The starting design is an antibody Fv directed at a FeoA-like domain-containing protein of the ferrous iron transporter type, from Verrucomicrobiota. It sits across the target's strands and adjoining loops. Every structure here, and every verdict on binding, is computed rather than measured.

Target: MLPVIPKLTLSTAKCGEQLRVRHICPDCPHCVRLRELGFRDHVVVRKIADGAAVICLLMGTRLALGRELCDHVEVERFAA

Starting design: VH: DVQLQESGPSLVKPSQTLSLTCSVTGDSIKNSLWSWIRKFPGNRLEYMGYVYNDEIPFYNPSLKSRISITRDTSKNQYYLDLNSVTTEDTATYYCANANLDYWGQGTLVTVSA VL: DIVLTQSPATLSVTPGNSVSLSCRASQSIDGVLHWYQQKSHESPRLLIKFASTLVSGIPSRFSGSGSGTDFTLSINSVETEDFGMYFCQQSFDLLDTFGGGTKLEIK

Modelled complex:
């Protein structure tokens, strides 16, 4: 059986990290909302705060995201 | 369609707290970030900070914890408190949304004895 | 803090002529620079976002260019309502900062 490695998402990433979006699911309603906000594959996002909402800086745009949306943003760590 | 309106005193004495209200119409403040900016005499603009809720505000480090930005979702208002003001805090104060595409009209606050 | 330096401080132009305003960042901010107009007794008005994206409702005579550290706002065929202050602003870092402004005035 192949090992299952947990994916890093905007929900599970640490605050202060600079991240790159790996994947936005193509057809779910959450992903439609994410694309309307400017999320797409390979954009840079910095997670600022994690509380009642996730606060992030998406390519220079400040956003407050519900945690359910953050679970749909697969990311990778990005060193400038 | 979103409108912001600053209100509060136009004159504050040194060492007092400057307190302003931003009233927002056309949308709920509940799920968004809300900003304060000020413009000094001489056209220098300074971003002061934002609020989402009491847990996760951001404040300009230059304000040295003198600043508090809070909100009341039941009134659809958010607030600026700036403690221990001096004449150097004389400015036009603006409220704005998260990414500064909607601004209030601005309110001039003079700090004078 | 990221320092934005605008030049010139004052730009005198005859209506109908074209102008360019400069904004330079103290470090690379990629394309995360925005341009505002502010007329006397008004709040700032966003003209250009992300260096080159014209905001809906802004006349097409306004355009923006640049990336990295050097940015330009261009106004083709300046009209009388264009006179006033112009500011650049970056949101690349957590703390937004503004340039010192360029005053566009009638020659």
């Amino acid at each position: 059986m192949l090992p299952v490695i947990p994916k890093l998402t905007l929900s599970t990433a640490k605050c202060g990290e600079q991240l790159r979006v790996r994947h936005i699911c193509p057809d779910c309603p959450h992903c439609v909302r994410l694309r309307e906000l400017g999320f797409r594959d390979h954009v840079v996002v910095r997670k600022i705060a994690d509380g009642a909402a996730v606060i992030c800086l998406l390519m220079g745009t400040r956003l407050a995201l519900g945690r359910e949306l953050c679970d749909h943003v697969e990311v990778e760590r990005f060193a400038a | 369609d979103v409108q912001l309106q600053e209100s509060g005193p136009s004159l504050v004495k040194p060492s007092q707290t400057l307190s302003l209200t931003c009233s927002v119409t056309g949308d709920s403040i509940k799920n968004s970030l809300w900003s304060w900016i000020r413009k000094f005499p001489g056209n220098r603009l300074e971003y002061m900070g934002y609020v989402y809720n009491d847990e996760i505000p951001f404040y300009n480090p230059s304000l040295k914890s003198r600043i508090s930005i809070t909100r009341d979702t039941s009134k659809n208002q958010y607030y600026l408190d700036l403690n221990s003001v001096t004449t150097e805090d004389t400015a036009t104060y603006y409220c704005a949304n998260a990414n500064l595409d909607y601004w209030g009209q601005g309110t001039l606050v003079t700090v004078s004895a | 803090d990221i320092v934005l330096t605008q030049s010139p401080a004052t730009l005198s132009v005859t209506p109908g002529n074209s102008v360019s305003l400069s904004c330079r960042a103290s470090q690379s901010i990629d394309g995360v620079l925005h341009w505002y107009q502010q007329k006397s007794h008004e709040s700032p008005r966003l003209l250009i976002k992300f260096a080159s994206t014209l905001v809906s409702g802004i006349p097409s005579r306004f355009s923006g260019s640049g990336s990295g550290t050097d940015f330009t706002l261009s106004i083709n065929s300046v009209e009388t309502e264009d006179f006033g202050m112009y500011f650049c602003q970056q949101s690349f870092d957590l703390l937004d900062t503004f340039g010192g402004g360029t005053k566009l005035e009638i020659k």

Binder residues are marked HC (heavy chain) or LC (light chain), and unmarked residues are the target's. Numbering is sequential along each chain.

The heavy chain covers a hydrophobic patch around I55 and A64, while the light chain meets the G60 loop, R46 and I48. Both converge on R62, which forms a salt bridge with LC D96. This design is the first lead.

Q: HC N53 in CDR-H2 grazes A52, and the backbone of HC A98 in CDR-H3 hydrogen-bonds to R62. Before I order HC N53→D with HC A98→D, do they hurt binding?

A: No, they are predicted to help, and this variant becomes the current lead. Both positions keep their contacts, while LC L94 loses R46. Negative charge near R62 may be favorable, but neither substitution can be credited alone.

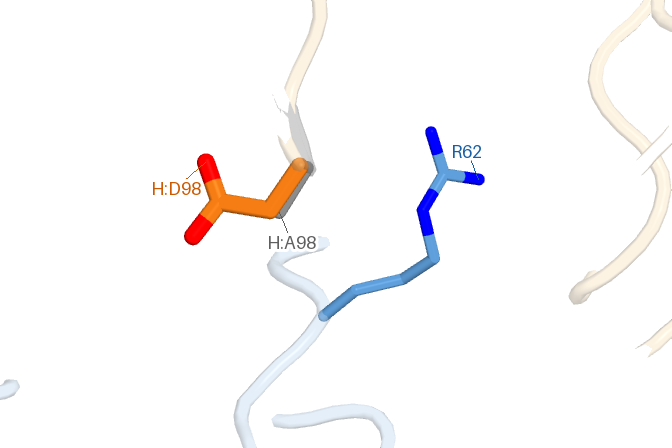
HC A98→D beside R62, with the old side chain gray, the new one orange and target residues blue. These views use one predicted model apiece and draw its polar contacts as dashes; the text counts only contacts that most of the models share.

Q: HC L33 in CDR-H1 rests against I55, R62 and A64. Would the HC L33→I variant bind less well than the current lead?

A: Yes, it is predicted to bind less well and is set aside. Isoleucine keeps those neighbors and adds L63, so the contacts do not explain the loss.

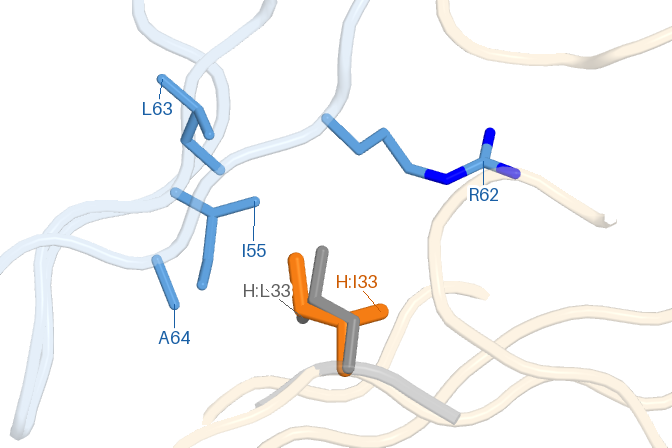
HC L33→I with I55, R62, L63 and A64.

Q: LC L94 in CDR-L3 lies against I48 and R62. What is your best estimate for LC L94→W?

A: It greatly weakens binding, by this estimate, and the lead stands. No reliable pose emerges, perhaps because the indole is too bulky here.

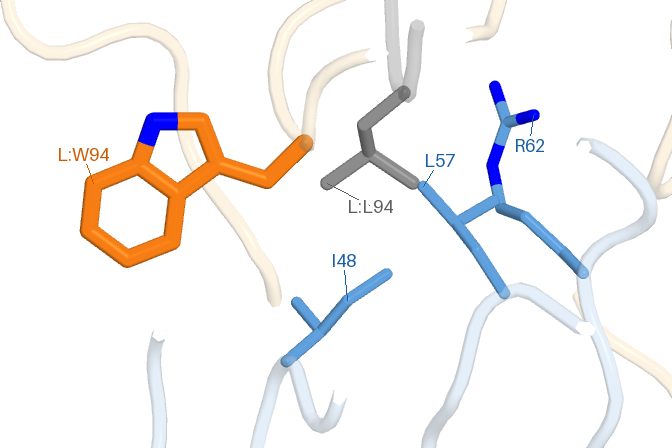
LC L94→W near I48, L57 and R62.

Q: HC L33 covers I55, R62 and A64, HC D53 brushes A52, LC D93 now just reaches L57, and LC D96 pairs with R62. Does combining HC L33→V, HC D53→Y, LC D93→W and LC D96→V hurt?

A: Yes, predicted binding suffers badly, with no dependable pose, and the variant is dropped. Removing the salt-bridge partner of R62 is one plausible cause among several.

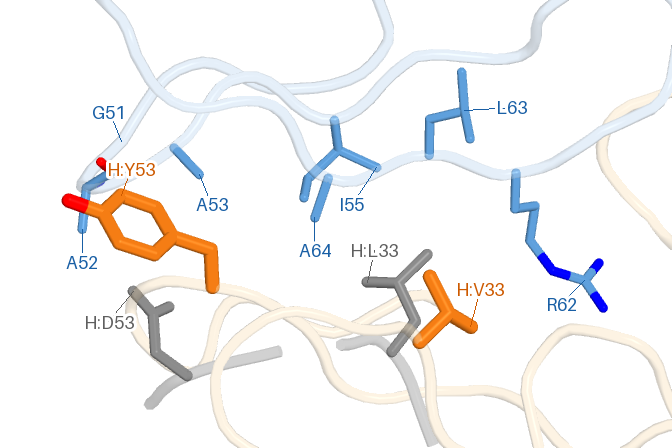
HC L33→V and HC D53→Y laid onto the lead's pose, near A52, I55, R62 and A64.

Q: LC V32 in CDR-L1 touches G60. Would LC V32→T bind less well?

A: No, it is expected to bind better and becomes the current lead. Threonine stays against G60, and LC S91 now packs there too. Similar in shape to valine but polar, it may better suit the exposed backbone of a glycine loop.

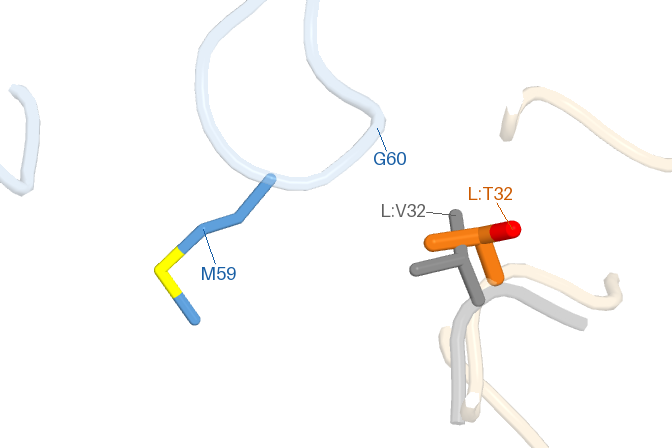
LC V32→T beside M59 and G60.

Q: LC L94 contacts I48 and R62, and its backbone hydrogen-bonds to R62. Does LC L94→E strengthen, weaken or preserve binding?

A: It preserves it, by this estimate, and the lead is unchanged. Glutamate keeps I48 and the backbone bond but stops packing against R62, while HC I56 loses A49. A fully hydrophobic side chain seems unnecessary here.

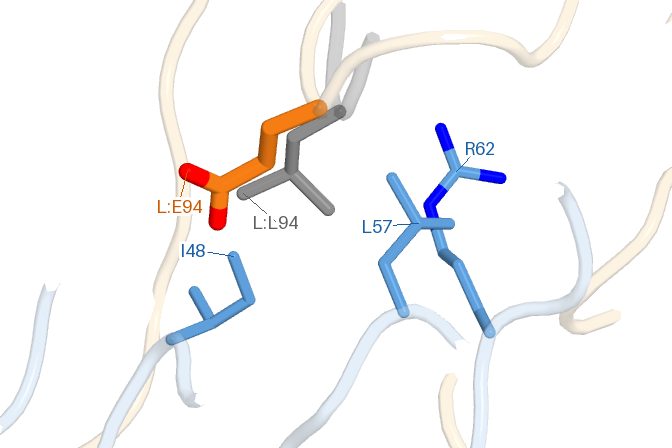
LC L94→E near I48, L57 and R62.

Q: HC D98 bonds to R62 through its backbone, and LC F50 in CDR-L2 leans on G60. Before I order HC D98→F with LC F50→S, do they hurt?

A: Yes, the predicted loss is large, and neither is kept. The complex cannot be placed confidently. Crowding beside R62 or losing the ring over G60 could be responsible.

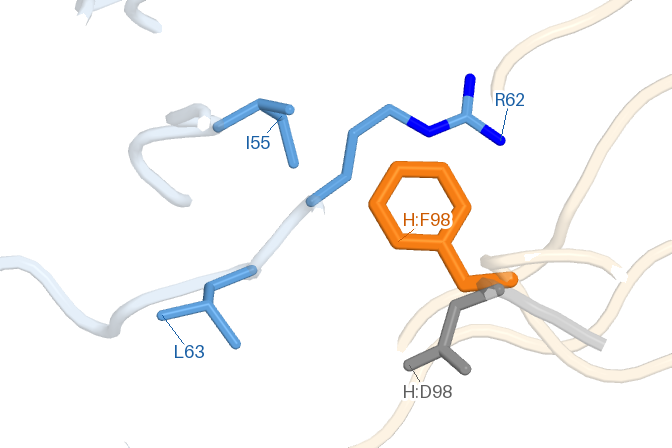
HC D98→F near I55, R62 and L63.

Q: HC L33 covers I55, R62 and A64, while HC N99 touches T61 and R62 and bonds to the latter's backbone. LC F50 meets G60, and LC D93 skims R46 and L57. Would a variant with HC L33→S, HC N99→H, LC F50→T and LC D93→N bind less well?

A: Yes, far less well in the prediction, so the lead stays. No trustworthy pose results. Shrinking two hydrophobic side chains while altering a hydrogen-bonding one may remove too much support.

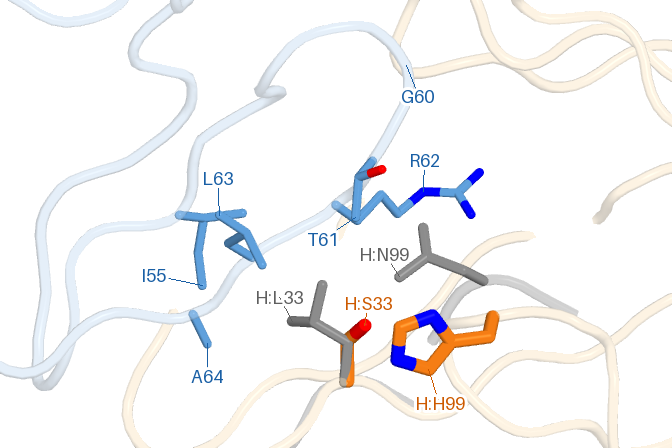
HC N99→H and HC L33→S laid onto the lead's pose, near I55, T61, R62 and A64.

Q: HC P57 and LC G31 have no steady target contact, HC L33 still covers I55, R62 and A64, and LC L94 meets I48 and R62. What is your estimate for HC L33→I, HC P57→T, LC G31→R and LC L94→E together?

A: They strengthen binding, by this estimate, and all four enter the current lead. HC I33 keeps the same neighbors, and LC E94 keeps I48 and its backbone bond to R62. Framework residue HC Y47 switches from packing against R62 to hydrogen-bonding with it, and HC I56 loses A49.

HC T57 and LC R31 still make no steady contact. Since HC L33→I alone was unfavorable and LC L94→E neutral, the gain may reflect indirect effects on the loops, or the combination itself.

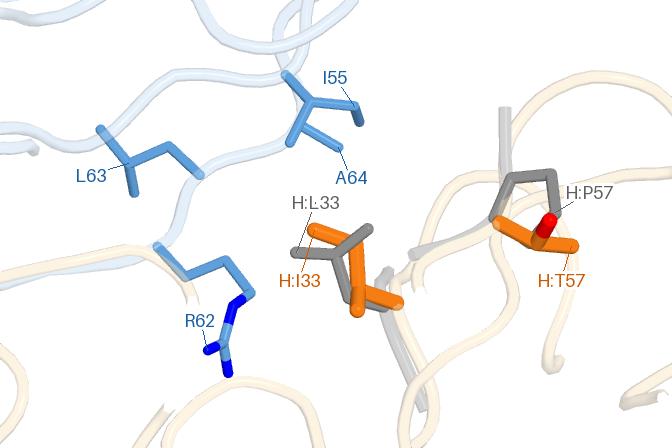
HC L33→I and HC P57→T, with I55, R62, L63 and A64.

Q: HC Y52 in CDR-H2 lies over A53, I55 and A64, and LC S91 touches G60 and hydrogen-bonds to its backbone. Do HC Y52→F and LC S91→L hurt?

A: Yes, modelled binding falls sharply, and the pair is discarded. Phenylalanine keeps the tyrosine's contacts. Leucine still touches G60 but has no hydroxyl and loses the bond, making it the likelier cause, though this is not isolated.

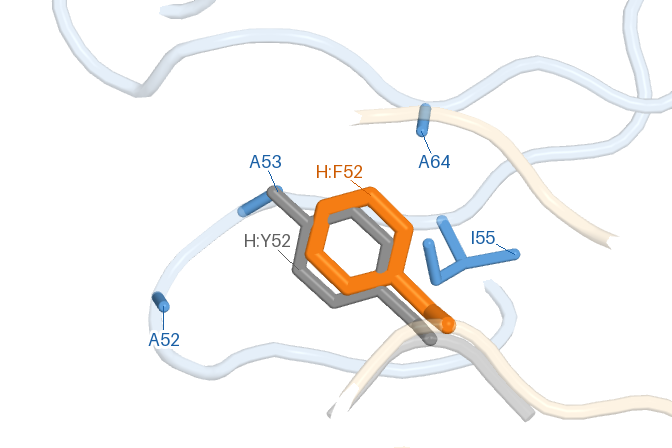
HC Y52→F with A52, A53, I55 and A64.

Q: LC D93 only brushes R46 and L57. Would LC D93→S bind less well?

A: No, it is expected to bind about as well, and the lead keeps aspartate. Serine grazes only L57. The charge seems dispensable, although it paired with R46 in the starting design.

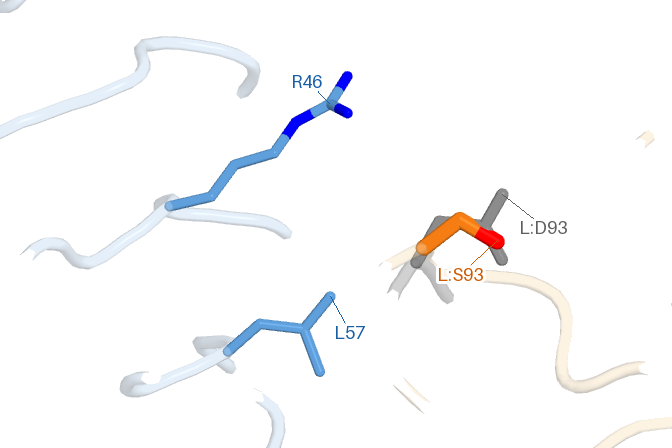
LC D93→S near R46 and L57.

Q: R62 bonds to the backbone of HC D98 and forms a salt bridge with LC D96. What is your estimate for HC D98→E with LC D96→E?

A: They weaken binding greatly, by this estimate, and are not adopted. LC E96 keeps the salt bridge and adds packing, but HC E98 loses the backbone bond and only grazes R62 and L63. The charges are unchanged, so side-chain length probably matters.

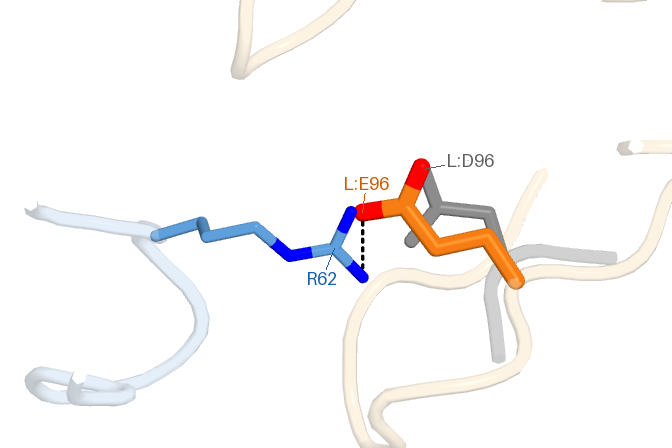
LC D96→E beside R62.

Q: HC D98 still makes its backbone bond to R62. Before I order HC D98→L, does it hurt?

A: Yes, predicted binding suffers severely, with no credible pose, and the lead stands. Alanine and aspartate both supported the bond, so this position may need a short side chain, with charge a possible bonus.

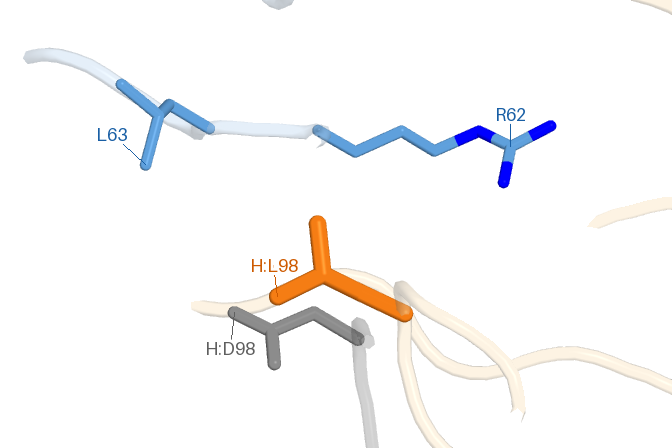
HC D98→L near R62 and L63.

Q: HC Y52 covers A53, I55 and A64, while LC D93 skims R46 and L57. Would HC Y52→L with LC D93→N bind less well?

A: Yes, the computed binding is far poorer, no pose is convincing, and both are dropped. Because LC D93 tolerated serine, losing the aromatic ring is the stronger suspect.

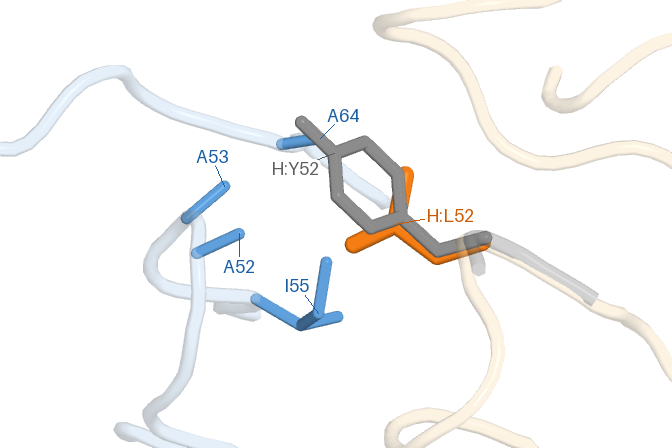
HC Y52→L laid onto the lead's pose, near A52, A53, I55 and A64.

Q: LC F50 rests on G60, and LC D93 lightly contacts R46 and L57. Do LC F50→L and LC D93→P strengthen, weaken or preserve binding?

A: They weaken it greatly, by this estimate, leaving the lead unchanged. Leucine still meets G60 and proline grazes R46. However, HC Y47 and LC E94 lose their bonds to R62, and LC S91 stops packing against G60. Proline may distort CDR-L3, though the lost ring could also contribute.

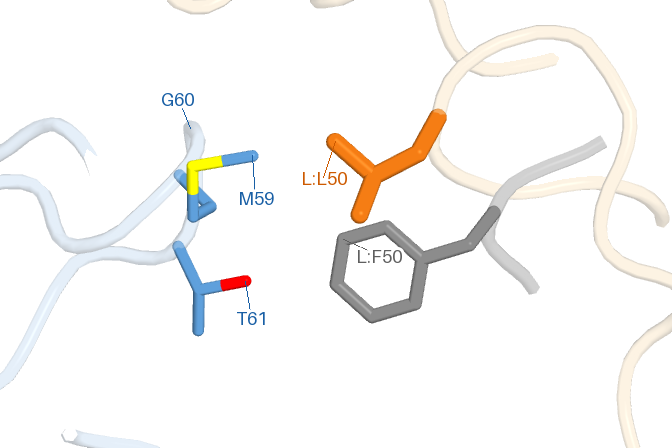
LC F50→L near M59, G60 and T61.

Q: HC Y52 sits against A53, I55 and A64. Does HC Y52→R hurt?

A: Yes, predicted binding drops steeply, no reliable pose is found, and tyrosine stays. A flexible, charged side chain is probably a poor cover for this nonpolar patch.

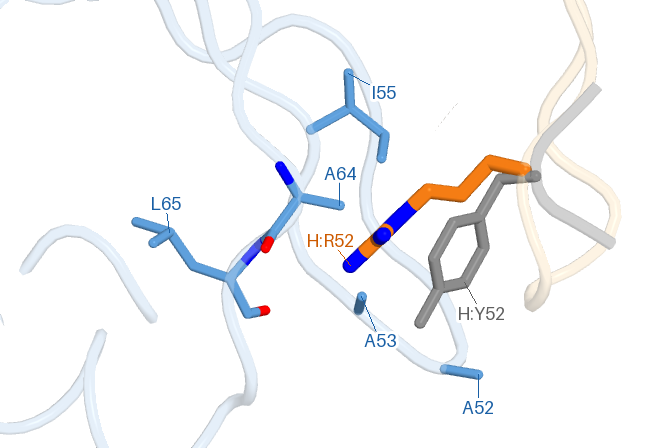
HC Y52→R laid onto the lead's pose, near A52, A53, I55, A64 and L65.

The best design overall carries HC L33→I, HC N53→D, HC P57→T, HC A98→D, LC G31→R, LC V32→T and LC L94→E. It is predicted to bind far better than the start, with a confidently modelled interface.

Final design: VH: DVQLQESGPSLVKPSQTLSLTCSVTGDSIKNSIWSWIRKFPGNRLEYMGYVYDDEITFYNPSLKSRISITRDTSKNQYYLDLNSVTTEDTATYYCANDNLDYWGQGTLVTVSA VL: DIVLTQSPATLSVTPGNSVSLSCRASQSIDRTLHWYQQKSHESPRLLIKFASTLVSGIPSRFSGSGSGTDFTLSINSVETEDFGMYFCQQSFDELDTFGGGTKLEIK

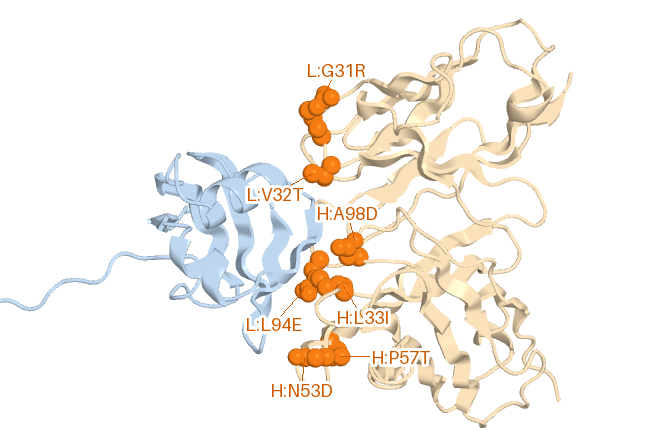
The final complex, with the target pale blue, the binder pale orange and side chains that differ from the start as orange spheres.

Q: What does this target want from a binder?

A: The predictions favor surrounding R62 with well-placed partners: a salt bridge from LC D96, and hydrogen bonds from HC Y47 and the backbones of HC D98 and LC E94. HC N99 bonds to its backbone, and HC Y50 packs alongside.

Around I55, they favor an aromatic ring at HC 52, supported by aliphatic side chains at HC 33 and HC 56. At G60, they favor small hydroxyl-bearing residues at LC 32 and probably LC 91, beside LC F50, whose replacement was never tested alone. LC 93 tolerates serine, and LC 94 accepts leucine or glutamate.

They disfavor leucine and probably other larger residues at HC 98, tryptophan at LC 94 and arginine at HC 52. Combinations that strip away hydrogen bonds to R62 or G60 also fare poorly, even when the substitutions look conservative.